The most distinctive residue of this site is an arginine on a helix of the target, a positive charge set among greasy and aromatic neighbors. The target is a JAB domain-containing protein from Archaea, and the binder is a nanobody, a single antibody domain that reaches out with three loops, CDR1 to CDR3. Every structure and every binding outcome here is computed; none has been measured in a laboratory.

Target sequence: MNKHLKFFQEIQDLDVESEEVKREIIEMVTNEYWYLIYTASRLLSREISVLIDCNDEIWVDWGTVSQVKLSPPVGAKLPFKLWVHTHPYNNAYWSFTDRQSLEIAKTILEKALVLGEDGILFAQIQSTFSKVNGEIVRNLSWTEEDVTSWFEHHFKDFERSAN

Starting nanobody sequence: QVQLVESGGGLVRTGGSLRLSCAASGSIIRENAIKWYRQAPGLQREWIATIKPSGKTNYASSVEGRFTGSRENEETVYLYLNNLEPEDTAVYYCEVFDLETLLFYWGQGTQVTVSS

A model of the two together, with the target as the first chain:
Amino acid sequence: MNKHLKFFQEIQDLDVESEEVKREIIEMVTNEYWYLIYTASRLLSREISVLIDCNDEIWVDWGTVSQVKLSPPVGAKLPFKLWVHTHPYNNAYWSFTDRQSLEIAKTILEKALVLGEDGILFAQIQSTFSKVNGEIVRNLSWTEEDVTSWFEHHFKDFERSAN
Amino acid sequence: QVQLVESGGGLVRTGGSLRLSCAASGSIIRENAIKWYRQAPGLQREWIATIKPSGKTNYASSVEGRFTGSRENEETVYLYLNNLEPEDTAVYYCEVFDLETLLFYWGQGTQVTVSS
Repeated sequence: MNKHLKFFQEIQDLDVESEEVKREIIEMVTNEYWYLIYTASRLLSREISVLIDCNDEIWVDWGTVSQVKLSPPVGAKLPFKLWVHTHPYNNAYWSFTDRQSLEIAKTILEKALVLGEDGILFAQIQSTFSKVNGEIVRNLSWTEEDVTSWFEHHFKDFERSAN
Repeated sequence: QVQLVESGGGLVRTGGSLRLSCAASGSIIRENAIKWYRQAPGLQREWIATIKPSGKTNYASSVEGRFTGSRENEETVYLYLNNLEPEDTAVYYCEVFDLETLLFYWGQGTQVTVSS
């Protein structure tokens, strides 16, 4: 927490494409500090995209202020365990660009999060049986409605660290 | 808590100019980036400018060259809107991040309306 406060103070004057910013984002991903990643995104006024590949390598990419596509980097190993991206000035929802990314990635991505002002929206692989093929099919599925609120998560973390 | 007050909006003709103000306590204004965003009815919020603590500024491509942010005193940040177009019509908000609460704060906004 205190380490991150200094980071947030400093990024108010930093440029988005700094390697130092990417390193801090990677650390936040490693610790699953999703609110802090959302906070960084809003402070930088840019969408952030994070991919975790099958070897647990973490890749950070930048979008515009309003969109980022899932764009697998050179060297990333399929399948992807996780894609996280942010909507710094909107609620968590799957945009048109996001849905295109999810459709393309249906068979190579296990889980996705979108981080918005109101919380986290989730996509996860589900297994279904195909009657036509007689086999189990594994595809991403997602909802538009089950946002997990920052309020509950944020207050619990704040209250525990207020000692 | 943190209070921000936006002002300076109004009705102007295409090609006109306005100066928006963002006022808050001096420590908030001095120590933090002040961001401007706008929202037109039925559209998503749009970030438009950041005035950094150093005084350096960044702009969205949609307003670069027409809008200018400035820190002219310890309690107020300004956004000068020039060569206004009807698509600039929106409610304009300023925003700050508070390191103590880890929350973003913004004011009630100020309406800008650009007529043909």

Residues are numbered sequentially along each chain as shown, not by an antibody scheme. The arginine is R42. Around it lie the target's L5, F8, L43 and Y89, while D13, D15 and E117 supply negative charge and Q12 and S45 supply polar groups. In the starting design, CDR1 and CDR2 work mainly along Q12, D13, L43 and S45. CDR3 lays F97, L99, L102 and F104 over the greasy surface, and its E95 forms a salt bridge with R42. Each variant below is built on the current lead, which at first is the starting design. Try to guess each outcome before reading it.

Variant 1: N58D

The mutation N58D falls near the end of the binder's CDR2. N58 makes no steady contact with the target, so a neutral polar side chain gives way to a negatively charged one of similar size at the edge of the interface. Predicted binding is stronger, and D58 is carried forward in the current lead. The modelled contacts do not explain the gain, because D58 has no steady target contact either.

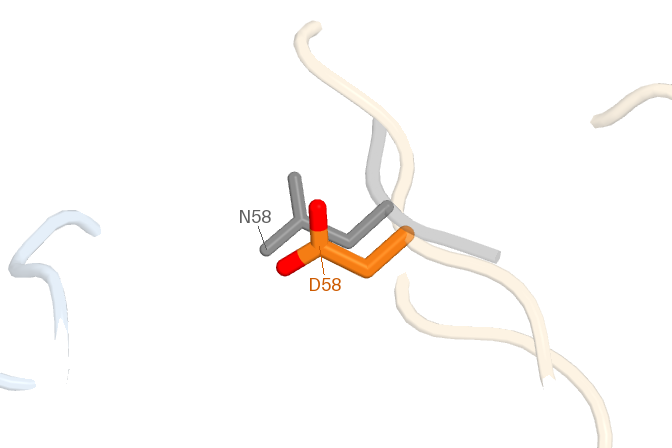
Close-up of N58D, with the old side chain in gray and the new one in orange; no target residue is close enough to be drawn. In every panel, a dashed line is a polar contact in that particular model; only those that persist from model to model count as bonds in the text.

Variant 2: P53H and S54Y

Two neighboring CDR2 mutations come together, P53H and S54Y. P53 rests against the target's Q12 and D13, and S54 hydrogen-bonds to D13 through both its backbone and its side chain. The pair is a far poorer predicted binder than the current lead, which stays as it was. H53 keeps only a backbone hydrogen bond to D13, and Y54 merely comes near that residue. Tyrosine is much larger than serine and may not fit here, but the two mutations cannot be judged separately.

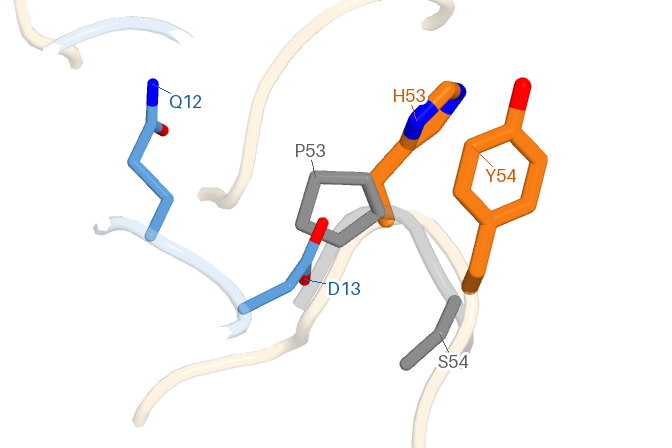
Close-up of P53H and S54Y, with the target's Q12 and D13.

Variant 3: S54E and F104D

S54E changes the same CDR2 serine, with its paired hydrogen bonds to D13, and F104D changes a CDR3 phenylalanine that lies against the target's T39, R42 and L43. Both new side chains are negatively charged. Predicted affinity decreases greatly, and the mutations are dropped. The model offers no trustworthy placement for this variant, so its new contacts are unknown. One likely problem is repulsion between E54 and the target's D13, though F104D could be just as responsible.

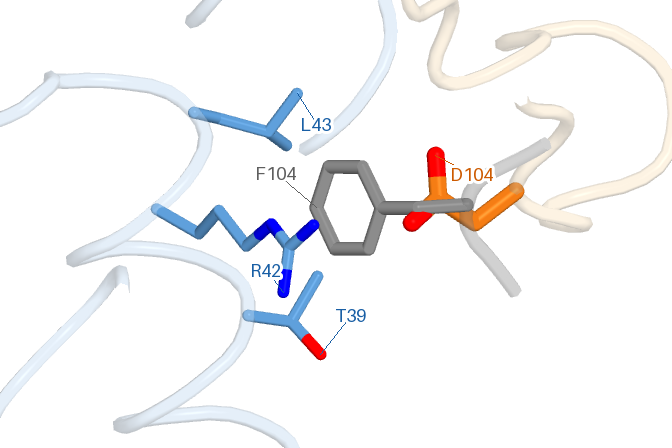
Close-up of F104D, the variant laid onto the earlier design's pose, with the target's T39, R42 and L43.

Variant 4: K52E

K52E reverses a charge in CDR2. In the current lead, K52 lies against the target's D13 and forms a salt bridge with D15. The variant is predicted to bind much worse, and K52 stays. Again there is no reliable placement from which to read new contacts. The chemistry still suggests a reason: a glutamate here would face two aspartates, probably turning attraction into repulsion.

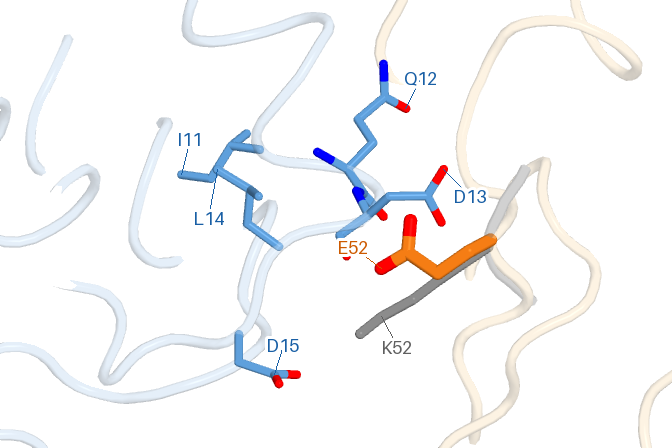
Close-up of K52E, the variant laid onto the earlier design's pose, with the target's I11, Q12, D13, L14 and D15.

Variant 5: N32D and S54G

N32D in CDR1 alters a residue that hydrogen-bonds to the target's Q12, while S54G removes the side chain of the CDR2 serine bound to D13. Together they are predicted to impair binding, though less drastically than the previous variant, and neither is kept. D32 and G54 both lack steady target contacts. A33 also loses its backbone hydrogen bond to Q12, and K52 moves from D13 to Q12. Glycine has no side chain with which to hydrogen-bond to D13, which may be part of the loss; N32D may be another part.

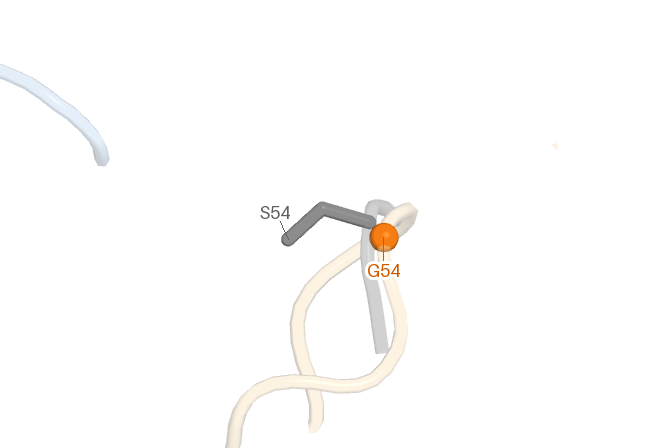
Close-up of S54G, the old binder laid onto the new pose; no target residue is close enough to be drawn.

Variant 6: S54T

This time S54 changes alone. S54T keeps the hydroxyl group and adds one methyl group, at the position that holds the target's D13 by backbone and side chain. Predicted binding is weaker, so serine remains in the current lead. T54 still hydrogen-bonds to D13 with its side chain and lies against it, but the backbone hydrogen bond is gone, and K52 no longer rests on D13. The extra methyl group probably disturbs a close fit.

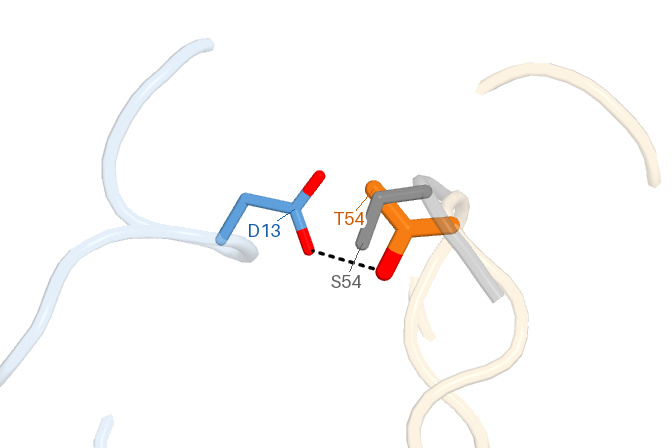
Close-up of S54T, with the target's D13.

Variant 7: A33S and K35F

Two CDR1 mutations arrive together, A33S and K35F. A33 lies against the target's Q12 and makes a backbone hydrogen bond to it. K35 uses its side chain to hydrogen-bond to S45 and to the backbone of R42 and L43, and also rests on L43. The pair is a better predicted binder, and both mutations join the current lead.

S33 keeps the backbone hydrogen bond to Q12 and adds one from its side chain. F35 gives up the polar contacts of K35 and lies against R42 and Y89 instead. Nearby, Y37 now hydrogen-bonds to R42 and T50 to Y89, while Q44 loses its hydrogen bond to N90. An aromatic ring plausibly suits the aromatic Y89, but this variant alone cannot divide the credit.

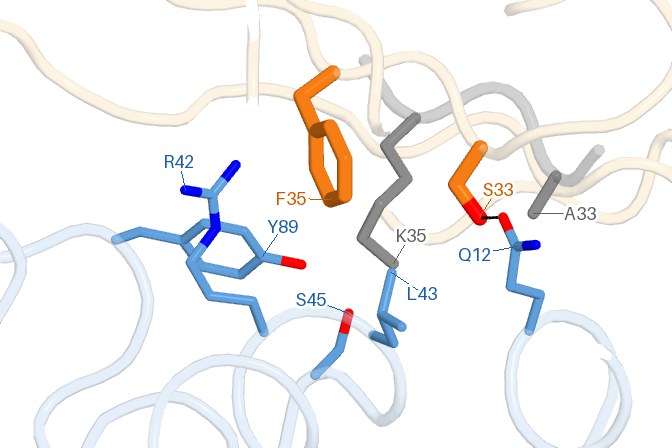
Close-up of A33S and K35F, with the target's Q12, R42, L43, S45 and Y89.

Variant 8: N32S and E95R

N32S shortens the CDR1 side chain that hydrogen-bonds to the target's Q12. E95R reverses a charge in CDR3, where E95 forms a salt bridge with R42 but also sits near the like-charged E117. Predicted affinity is about unchanged, and the current lead stands. S32 scarcely reaches Q12. R95 now pairs with E117 and sits near the like-charged R42, and Y37 loses its hydrogen bond to R42. With one salt bridge exchanged for another, the gains and losses may roughly cancel.

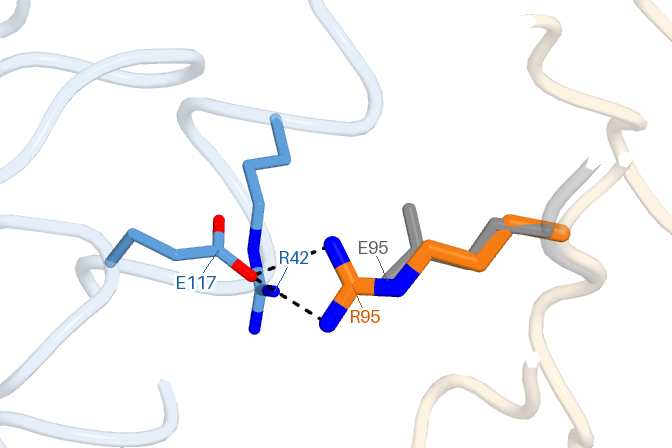
Close-up of E95R, with the target's R42 and E117.

Variant 9: F35K

F35K restores the original lysine at position 35 while S33 stays in place. In the current lead, F35 lies against the target's R42 and Y89. The variant is a much poorer predicted binder, and F35 is retained. K35 recovers its hydrogen bonds to S45 and to the backbone of R42 and L43, yet these do not make up the loss. T50 also loses its hydrogen bond to Y89. A positive charge close to R42 is probably unfavorable, and the aromatic contact with Y89 is gone.

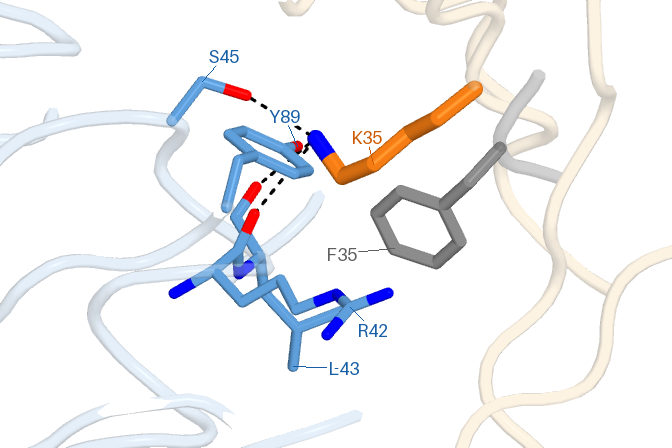
Close-up of F35K, with the target's R42, L43, S45 and Y89.

Variant 10: T50L

T50L, at the start of CDR2, replaces a small polar residue that hydrogen-bonds to the target's Y89 with a larger, greasy one. No real change in predicted binding follows, and T50 stays in the current lead. L50 comes near R42, L43, S45 and Y89 without settling firmly on any of them, while F35 gains contact with L43. The added greasy surface may offset the lost hydrogen bond.

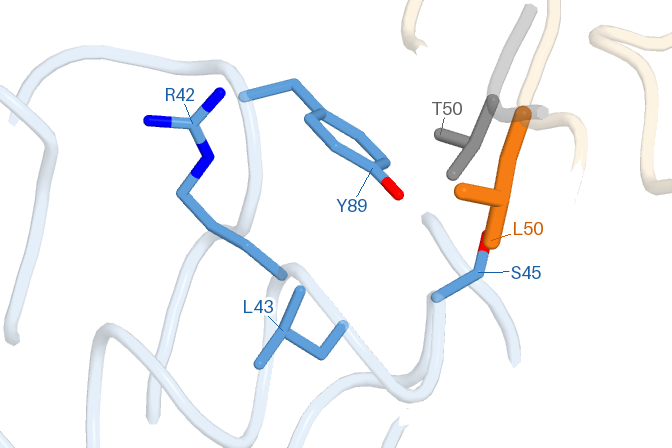
Close-up of T50L, with the target's R42, L43, S45 and Y89.

Variant 11: K52R and F97V

K52R keeps the positive charge in CDR2, where K52 rests against the target's D13. F97V trims a CDR3 phenylalanine that lies against F8, Q12, T39 and L43. The combination is predicted to improve binding, and both mutations enter the current lead. R52 stays against D13 and adds side-chain hydrogen bonds to the backbone of L14 and L44. V97 retains only a marginal contact with L43. Arginine can form more hydrogen bonds than lysine, a plausible source of the gain, but the two mutations are not tested apart.

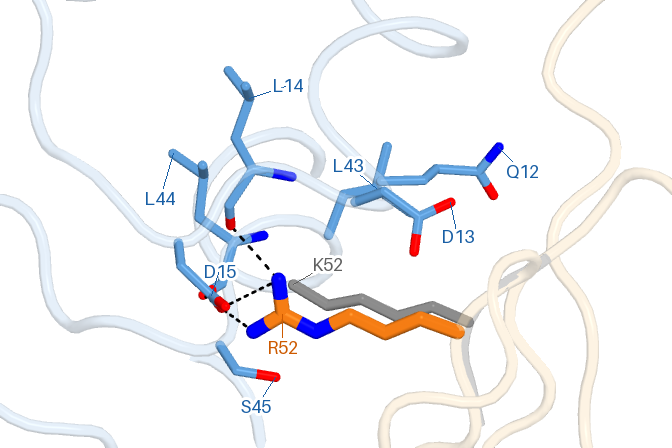
Close-up of K52R, with the target's Q12, D13, L14, D15, L43, L44 and S45.

Variant 12: E100F

E100F swaps a charged CDR3 residue for an aromatic one. E100 lies against the target's L5. Predicted affinity holds about level, so E100 remains. F100 rests on the same leucine, which fits the flat result, although a greasy side chain might have been expected to do better there.

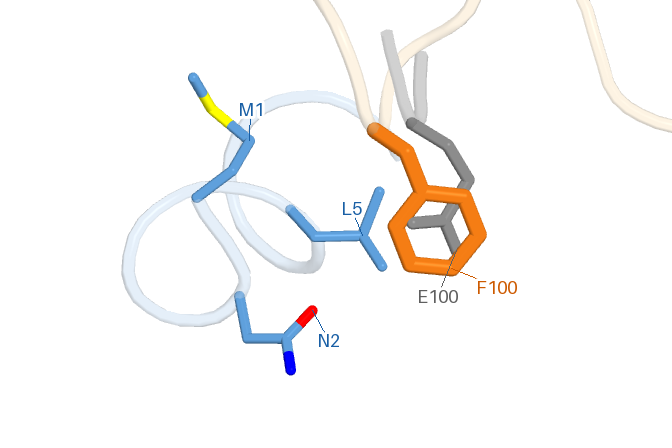
Close-up of E100F, with the target's M1, N2 and L5.

Variant 13: S33A and F35K

S33A and F35K return both CDR1 positions to their original residues. S33 makes a backbone hydrogen bond to the target's Q12, and F35 lies against R42 and Y89. Predicted binding is much weaker, and the current lead keeps both residues. A33 holds its backbone hydrogen bond to Q12, and K35 again bonds to S45 and to the backbone of L43. The hydrogen bonds from Y37 to R42 and from T50 to Y89 disappear. F35K alone also brings a large predicted loss, so it probably matters here too; any share due to S33A stays open.

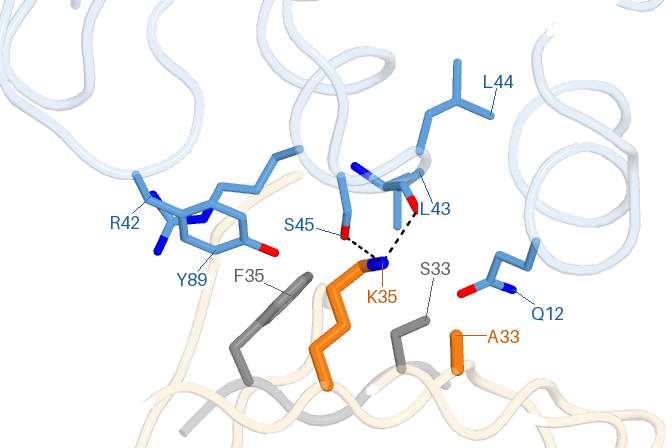
Close-up of S33A and F35K, with the target's Q12, R42, L43, L44, S45 and Y89.

Variant 14: S54T and T101N

S54T returns, now beside R52, and is joined by T101N in CDR3. S54 still hydrogen-bonds to the target's D13 by backbone and side chain, whereas T101 only comes near F158. The variant is predicted to bind worse, and neither mutation is kept. T54 rests against D13 without either hydrogen bond, and N101 stays as marginal as T101. R52 shifts its contacts, and K56 loses a salt bridge with D15. Since S54T alone also weakens predicted binding, it is a likely contributor, while the effect of T101N is unresolved.

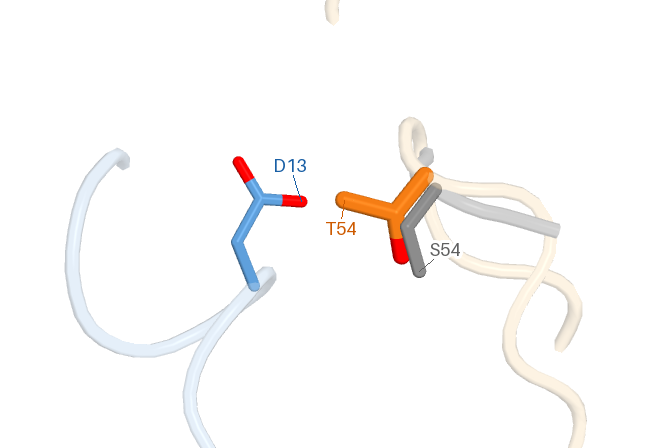
Close-up of S54T, with the target's D13.

Variant 15: S54I and D58T

S54I and D58T both alter CDR2. S54 has its two kinds of hydrogen bond to the target's D13, and D58 now hydrogen-bonds to S45 and lies against it. Predicted affinity decreases, and the current lead is unchanged. I54 touches D13 but makes no hydrogen bond, T58 hardly meets S45, and the salt bridge from K56 to D15 is lost. Isoleucine's side chain cannot hydrogen-bond to D13, which probably hurts, but D58T may share the blame.

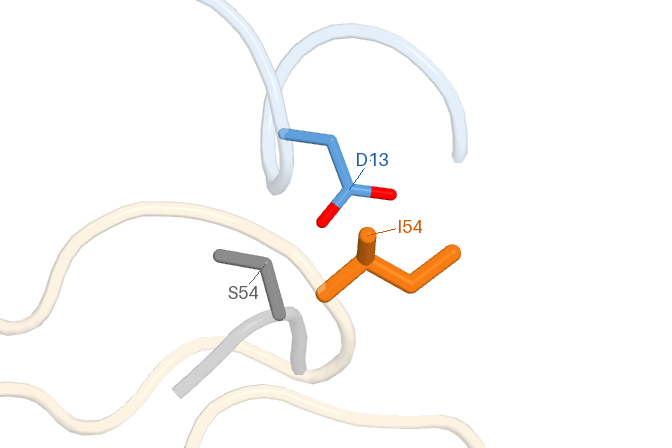
Close-up of S54I, with the target's D13.

The final design

The overall best design is the current lead from variant 11, which carries N58D, A33S, K35F, K52R and F97V. It is predicted to bind far better than the starting nanobody.

Final nanobody sequence: QVQLVESGGGLVRTGGSLRLSCAASGSIIRENSIFWYRQAPGLQREWIATIRPSGKTDYASSVEGRFTGSRENEETVYLYLNNLEPEDTAVYYCEVVDLETLLFYWGQGTQVTVSS

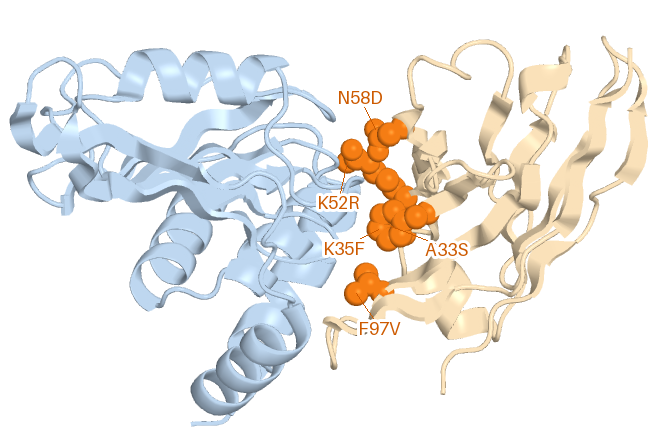
The whole final complex, with the target in pale blue, the binder in pale orange, and the side chains that differ from the start as orange spheres.

What this target wants from a binder

The predictions favor an aromatic residue at binder position 35, against the target's R42 and Y89. Returning to lysine there is costly in both variants that try it, despite the hydrogen bonds lysine regains.

Around D13 and D15, they favor positive charge at position 52. Glutamate is strongly disfavored, and arginine appears in a gain it shares with F97V. Position 54 seems to want serine, small and able to hydrogen-bond to D13. Every variant that replaces it is predicted to be weaker, though only threonine is tested alone. At position 58, aspartate improves on asparagine in the predictions, for reasons the contacts leave unclear.

Other positions look more forgiving. T50L and E100F change little, and neither does E95R when paired with N32S. V97 is accepted alongside R52, so a large ring at 97 does not appear essential. The individual effects at 33, 53, 101 and 104 remain unresolved.

For a new binder to this site, the predictions therefore favor an aromatic side chain beside R42 and Y89, with positive charge and a small hydrogen-bonding residue facing the aspartates. They advise against lysine at position 35, negative charge at position 52, and added bulk at position 54.